Biochemist: The target is an HPt domain-containing protein from Eubacteriales: MDSQIKAGLMAAGVDVDEALERFMGSEAMLSRFLKKFPADQGFAALTAALEAGDHEGAVNAAHTLKGLCGNLSIKPLFTGFDRQVALMRAGDWDGAAAMMPQLTEDYNRALEAILTLD

The starting binder is a nanobody, numbered sequentially along its chain: QVQLVESGGGLVQAGDSLTLSCAASGRSISHYLMGWFRQHPGKEREFVASITSGDGSTYYADSVKGRFTISRDDVKNMVYLQMNSLKPEDTAVYYCAATLVNYNPSRAEYYAYWGQGTQVTVSS

The two are predicted to dock like this:
Amino acid sequence: MDSQIKAGLMAAGVDVDEALERFMGSEAMLSRFLKKFPADQGFAALTAALEAGDHEGAVNAAHTLKGLCGNLSIKPLFTGFDRQVALMRAGDWDGAAAMMPQLTEDYNRALEAILTLD
Amino acid sequence: QVQLVESGGGLVQAGDSLTLSCAASGRSISHYLMGWFRQHPGKEREFVASITSGDGSTYYADSVKGRFTISRDDVKNMVYLQMNSLKPEDTAVYYCAATLVNYNPSRAEYYAYWGQGTQVTVSS
């Protein structure tokens, strides 16, 4: 993994060192899993569920995104989806929806950095 | 980060045409969903048009369908809004916007990157 690319991922909030521990120190394996992140449909599903008032779909999508971001060590997104799931489970749907602008910004930053792996 | 700069705004008369340009820098726009929004005085930004990456599918607000055309040139890193049959109601600040996320293209809160805007004024 190019040191400039690694620095860009870290600047976007990816804890590359933590993720490498999970992937047995394999930069090639981490890179392969990160490259799949742009194709994930979970954020679109979350957005659609919130707009439709589909609460079960929204919590399922946010919880899946939390797990994905946790496995890839994308820390701002992991923290954000973890909090969003907590709000949803507490019935605070307005609070959960209010997080979407910041989550969208963080999601875009992560995607932008990950796309430099190509 | 992708950076966006709009140009081509100005004062025109009702019935005129105008082309807005959005120059992107810092990143290739080839992966981005690109959009145009506008803000009337004292109102929130409203959706005008968007164009997907890849297949170039376009979406338009009902108020501009048939009059406005969005296009993109990923080689030149440019997005355009061709505005025909302009009306006084089209008077607004026009913003170019970009996002990498797959979501409803008509919602401004899902776009992460924004230009500074260009003023379009259509006199009656």

Where do they meet?

Structural biologist: On a helical face of the target, including F43, T47, E51, N108, E112 and L115, mainly through the binder's CDR3 and CDR1. All structures and binding outcomes here are predictions, with no measurements behind them. Each mutant is compared with the baseline, the best design so far.

Biochemist: Good or bad for binding: Y to F at position 32 with Y to D at position 110?

Structural biologist: Bad, as predicted, with no reliable pose. In CDR1, F32 lacks the hydroxyl for hydrogen bonding to target E112. In CDR3, D110 replaces a ring resting on target T47. Either could hurt.

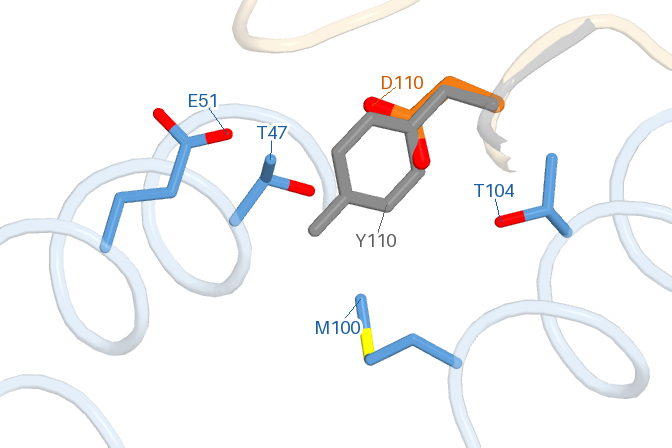
Y to D at position 110, overlaid on the earlier pose near target T47 and E51, with the old side chain gray, the new orange and target residues blue. In every panel, a dashed line is a polar contact in that particular model; the description keeps to bonds found in a majority of the models.

Biochemist: Do H to R at position 31 and E to Q at position 109 enhance affinity?

Structural biologist: Yes, predicted affinity rises, and both enter the baseline. Binder R31 keeps the contact with target L115 and adds a salt bridge to target D118, a plausible source of the gain. Binder 109 only grazes the target either way.

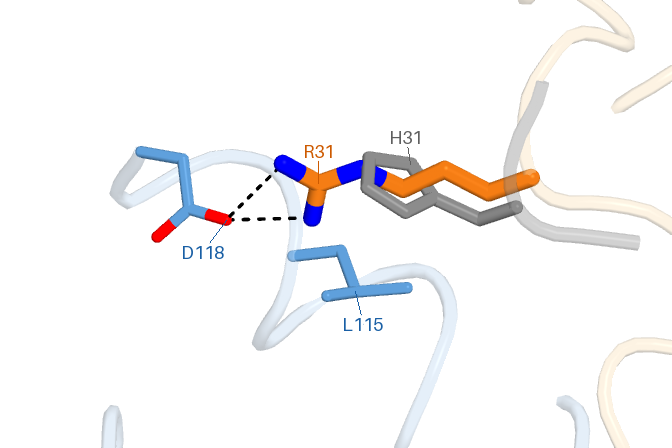
H to R at position 31, with target L115 and D118.

Biochemist: With R to A at position 107 and Y to L at position 113, is the binder less sticky?

Structural biologist: Much less, in the model, and no convincing pose emerges. Alanine cannot keep binder R107's salt bridge to target E51, and leucine cannot make binder Y113's hydrogen bonds to target N108 and E112.

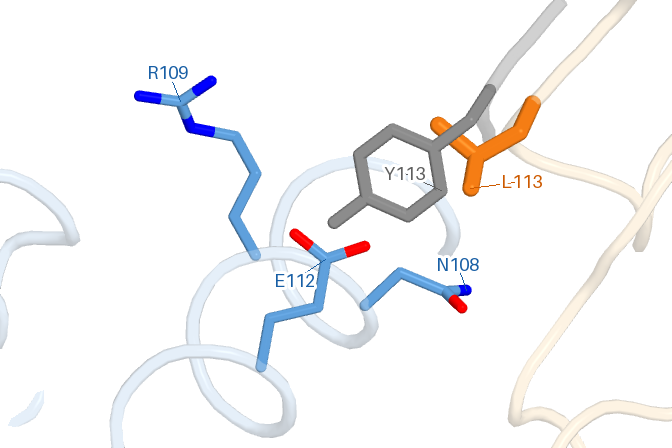
Y to L at position 113, with target N108, R109 and E112.

Biochemist: How do you rate Y to D at position 103 with Y to F at position 113?

Structural biologist: Most likely neutral for predicted binding, so the baseline stays. Binder D103 loses packing on target F43 but hydrogen bonds to target T47. Binder F113 loses its hydrogen bonds yet packs against target N108 and E112, suggesting that hydroxyl is dispensable.

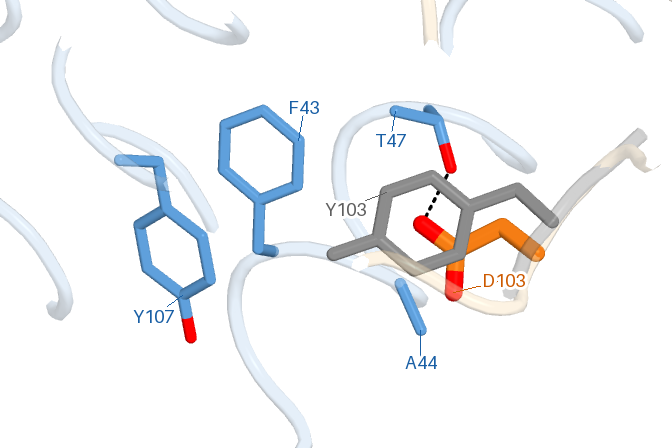
Y to D at position 103, with target F43, A44 and T47.

Biochemist: Are Y to R at position 32 and L to M at position 100 good or bad?

Structural biologist: Very bad, by prediction, leaving no dependable pose. Binder L100 lies against target L111, E112 and L115, and flexible methionine may fit less snugly. Binder Y32's hydrogen bond partner is target E112, but arginine's complementary charge doesn't rescue the pair.

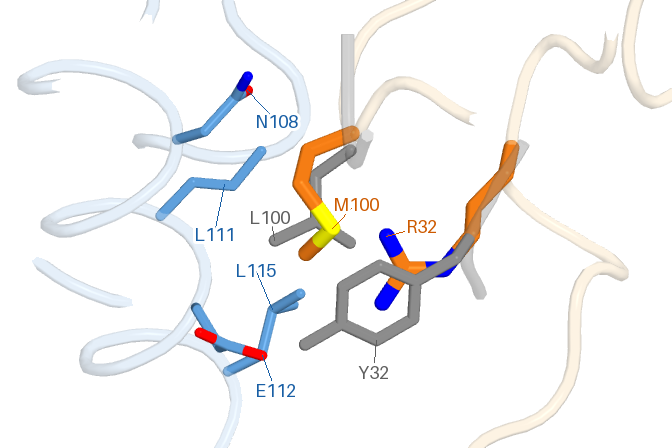
L to M at position 100 and Y to R at position 32, with target L111, E112 and L115.

Biochemist: Is affinity enhanced by L to P at position 100 with A to V at position 112?

Structural biologist: No, it is predicted to fall sharply, with the pose uncertain. Proline may distort the binder backbone that hydrogen bonds to target N108, and valine may crowd that same residue where alanine fits.

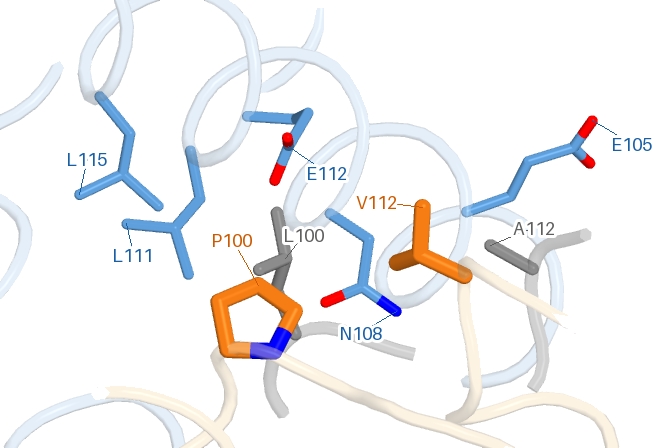
L to P at position 100 and A to V at position 112, with target N108, L111 and L115.

Biochemist: Do Y to F at position 110 and Y to W at position 113 reduce stickiness?

Structural biologist: No, the modelled binder gets stickier, and both swaps carry forward. Binder F110 stays on target T47, trading a hydrogen bond to target E51 for a backbone one to target N108. Binder W113 loses hydrogen bonds but spreads across target N108, R109 and E112. Broader packing may compensate.

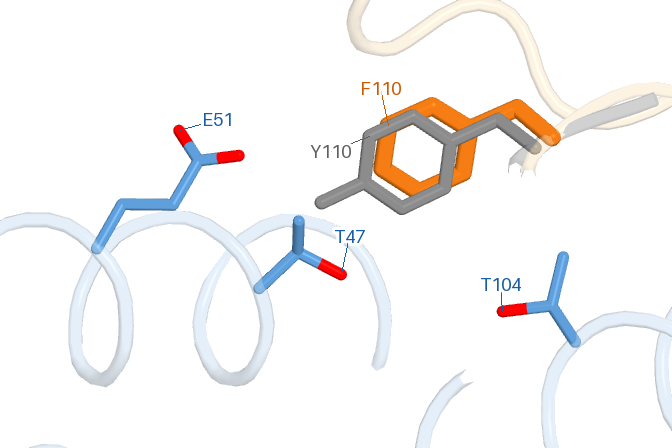
Y to F at position 110, with target T47, E51 and T104.

Biochemist: Rate A to S at position 112 with W to Y at position 113.

Structural biologist: Probably neutral, the prediction says, so neither is kept. Binder S112 adds a hydrogen bond to target N108, while binder Y113 regains its hydrogen bonds but leaves target R109. The effects may cancel, or both be small.

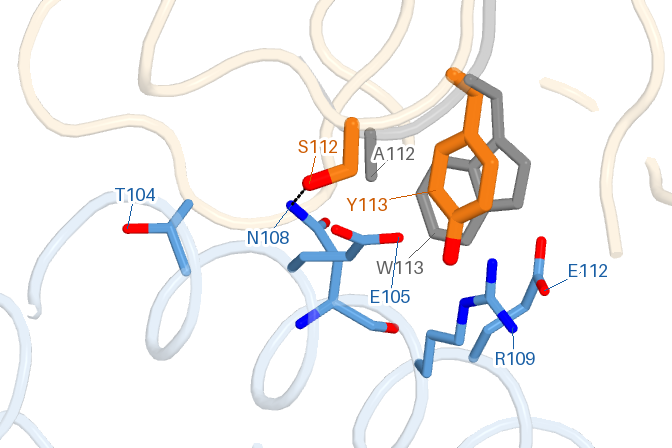
W to Y at position 113 and A to S at position 112, with target N108, R109 and E112.

Biochemist: Good or bad: V to I at position 101 with A to S at position 112?

Structural biologist: Very good for predicted binding, making this the baseline. Valine only brushes the target here, whereas isoleucine packs against target F43, T104, Y107 and N108, with a backbone hydrogen bond to N108. Binder S112 also bonds to N108. The extra carbon plausibly fills a gap, though the swaps share credit.

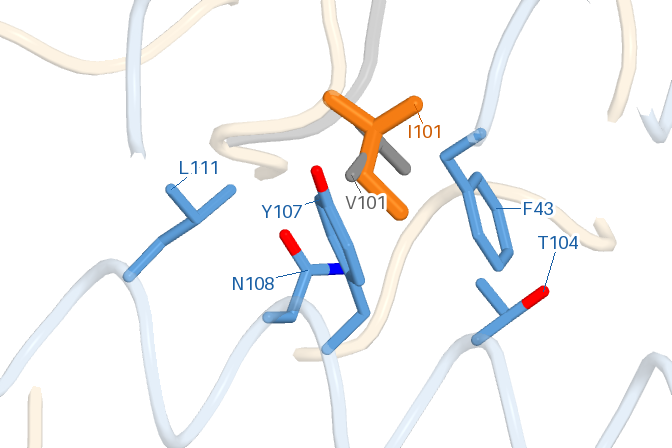
V to I at position 101, with target F43, T104, Y107 and N108.

Biochemist: Do T to S at position 99 and F to P at position 110 improve affinity?

Structural biologist: No, computed affinity is greatly diminished. Binder S99 retains the hydrogen bond to target N108, but binder P110 loses both its own bond there and the packing on target T47, touching target T104 instead. New contacts elsewhere apparently don't compensate.

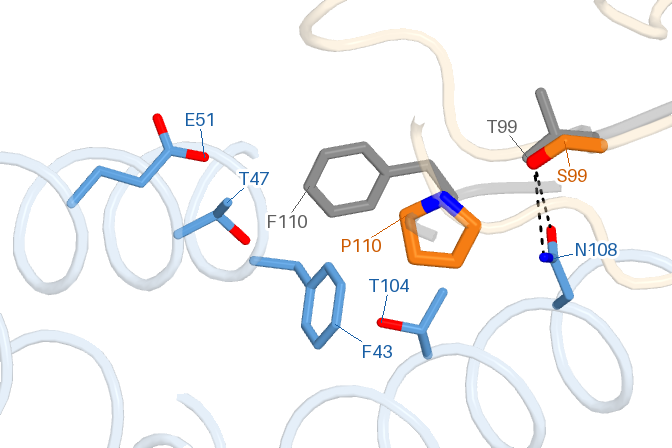
F to P at position 110 and T to S at position 99, with target T47, T104 and N108.

Biochemist: Is the binder less sticky with Y to F at position 103 and N to A at position 104?

Structural biologist: No, it is predicted to be stickier, and both join the baseline. Binder 103 gives up target A48 and E51 and now covers target F43 alongside A44 and T47, a largely nonpolar patch that should suit phenylalanine. Binder 104 makes no lasting contact, so contacts cannot explain any contribution from it.

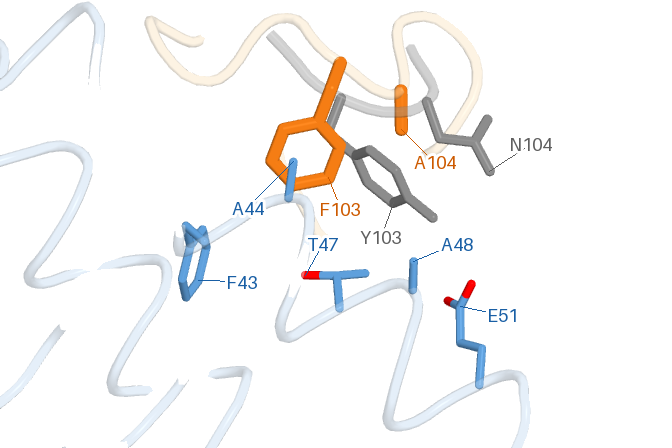
Y to F at position 103 and N to A at position 104, with target F43, A44, T47 and E51.

Biochemist: Your rating for I to Y at position 101 with R to L at position 107?

Structural biologist: Most likely very harmful, with no trustworthy pose predicted. Tyrosine may be too bulky for isoleucine's spot beside target F43 and Y107, and leucine cannot pair with target E51's charge.

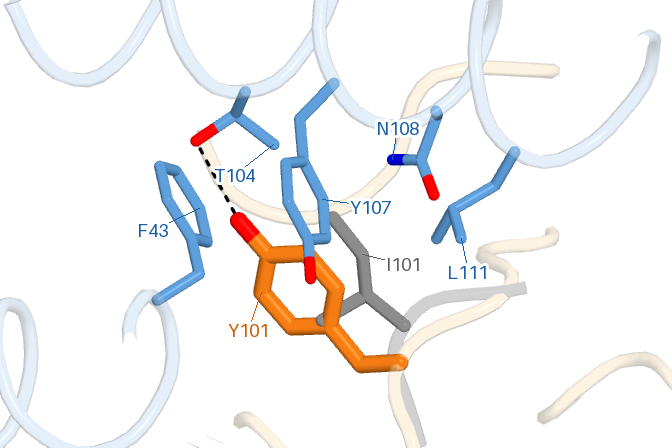
I to Y at position 101, with target F43, T104 and Y107.

Biochemist: Would T to Q at position 99 with R to Y at position 107 be good or bad?

Structural biologist: Very bad, as modelled. The binder's hydrogen bond from 99 to target N108 and salt bridge from 107 to target E51 both dwindle to glancing contacts. Polarity alone seems insufficient.

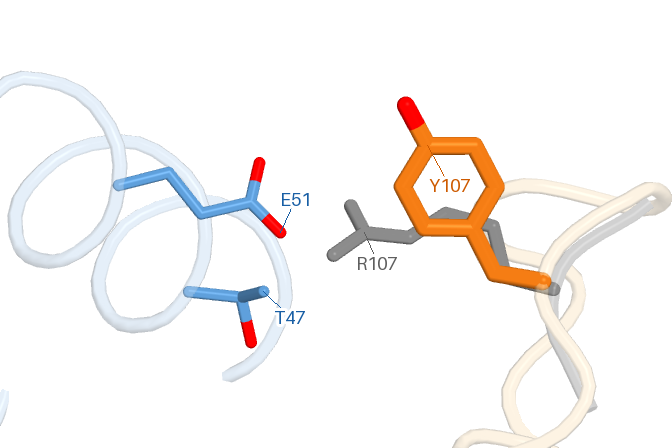
R to Y at position 107, with target T47 and E51.

Biochemist: Does affinity rise with Y to K at position 32 and R to S at position 107?

Structural biologist: No, it is predicted to drop. Binder K32 gains a salt bridge to target E112, but binder Q1 and V2 lose their hold on that residue, and binder S107 no longer engages target E51.

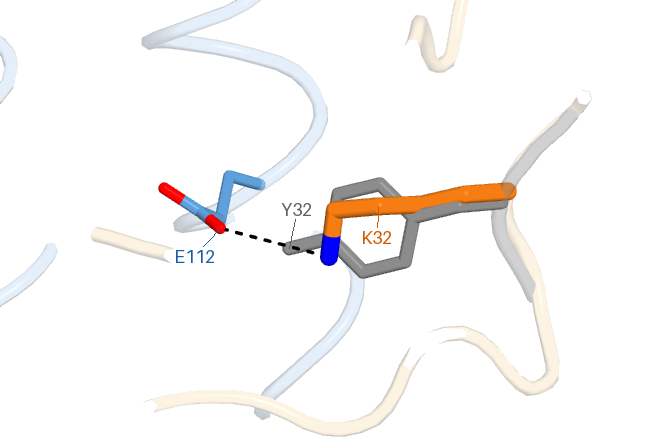
Y to K at position 32, with target E112.

Biochemist: Do F to W at position 103 and R to I at position 107 cost stickiness?

Structural biologist: Yes, a great deal in the model. Binder W103 still covers target F43, A44 and T47, so the lost salt bridge to target E51 is the likelier cause, though binder I101 also slips off target T104.

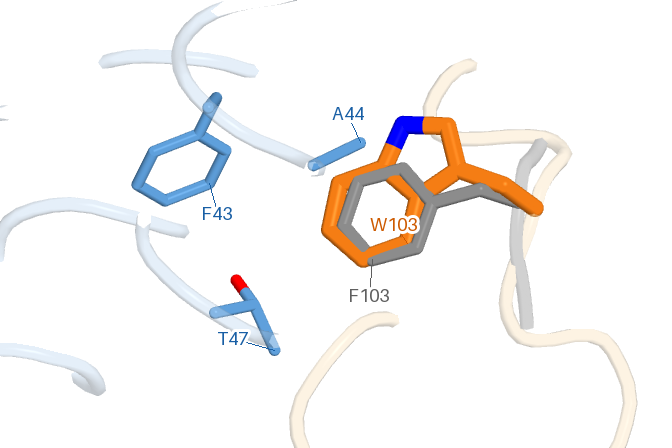
F to W at position 103, with target F43, A44 and T47.

Biochemist: Rate I to H at position 101 with Q to P at position 109.

Structural biologist: Very harmful, most likely, by prediction. Binder H101 hydrogen bonds to target T47 but stops packing on target Y107 and N108, and binder F103 leaves target F43. Binder P109 meets target P101 and may reshape the loop.

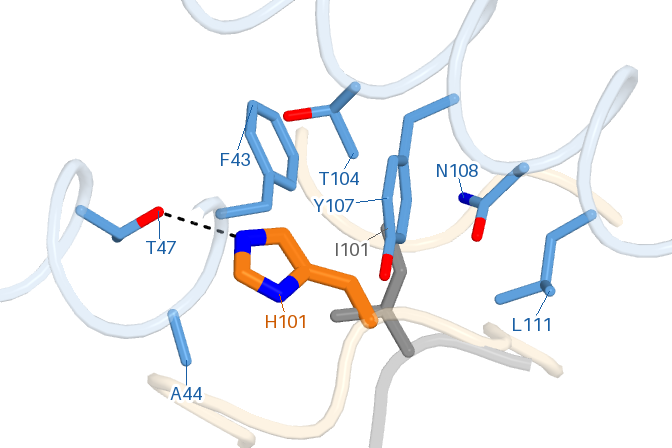
I to H at position 101, with target F43, T47 and Y107.

Biochemist: Good or bad: I to Q at position 101 with F to Y at position 110?

Structural biologist: Predicted to be very bad. Binder Q101 hydrogen bonds to target N108 but packs only on target F43. Binder Y110 shifts from target F43 toward T104, and binder T99 loses its bond to target N108. Polar additions seem poor substitutes for packing here.

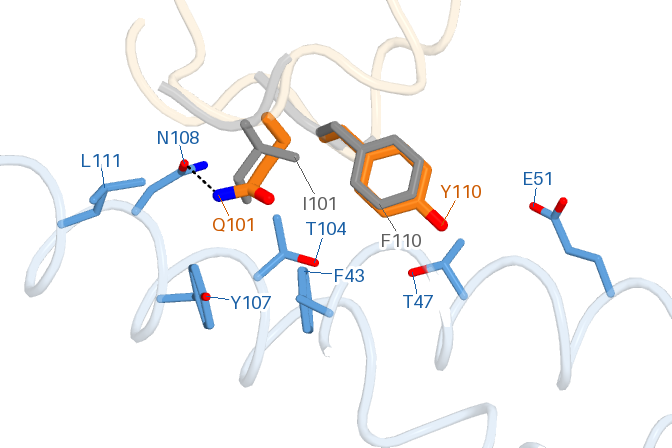
I to Q at position 101 and F to Y at position 110, with target F43, T47, T104 and N108.

Biochemist: Which design comes out best?

Structural biologist: The one carrying R31, I101, F103, A104, Q109, F110, S112 and W113, with a confident modelled interface and far better predicted binding than the start: QVQLVESGGGLVQAGDSLTLSCAASGRSISRYLMGWFRQHPGKEREFVASITSGDGSTYYADSVKGRFTISRDDVKNMVYLQMNSLKPEDTAVYYCAATLINFAPSRAQFYSWWGQGTQVTVSS

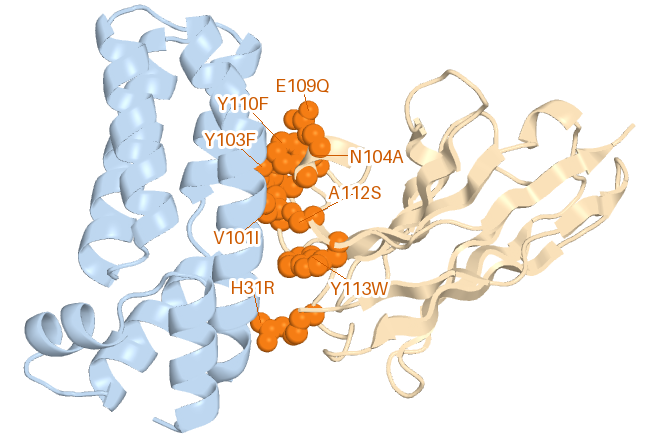
The final complex, with the target pale blue, the binder pale orange and changed side chains as orange spheres.

Biochemist: So what does this target want?

Structural biologist: The predictions favor nonpolar binder side chains around target F43 and T47: isoleucine at 101 and phenylalanines at 103 and 110. They favor binder L100 against target L111 and L115, small hydroxyl residues at binder 99 and 112 bonding to target N108, and aromatics at binder 32 and 113, specifically tyrosine at 32, against target E112. Binder arginines at 31 and 107 match target D118 and E51.

Swaps always come in pairs, so individual blame is inferred. Still, the predictions argue against replacing binder R107, Y32 or L100, against polar or aromatic residues at binder 101, and against prolines at 100, 109 or 110 in CDR3.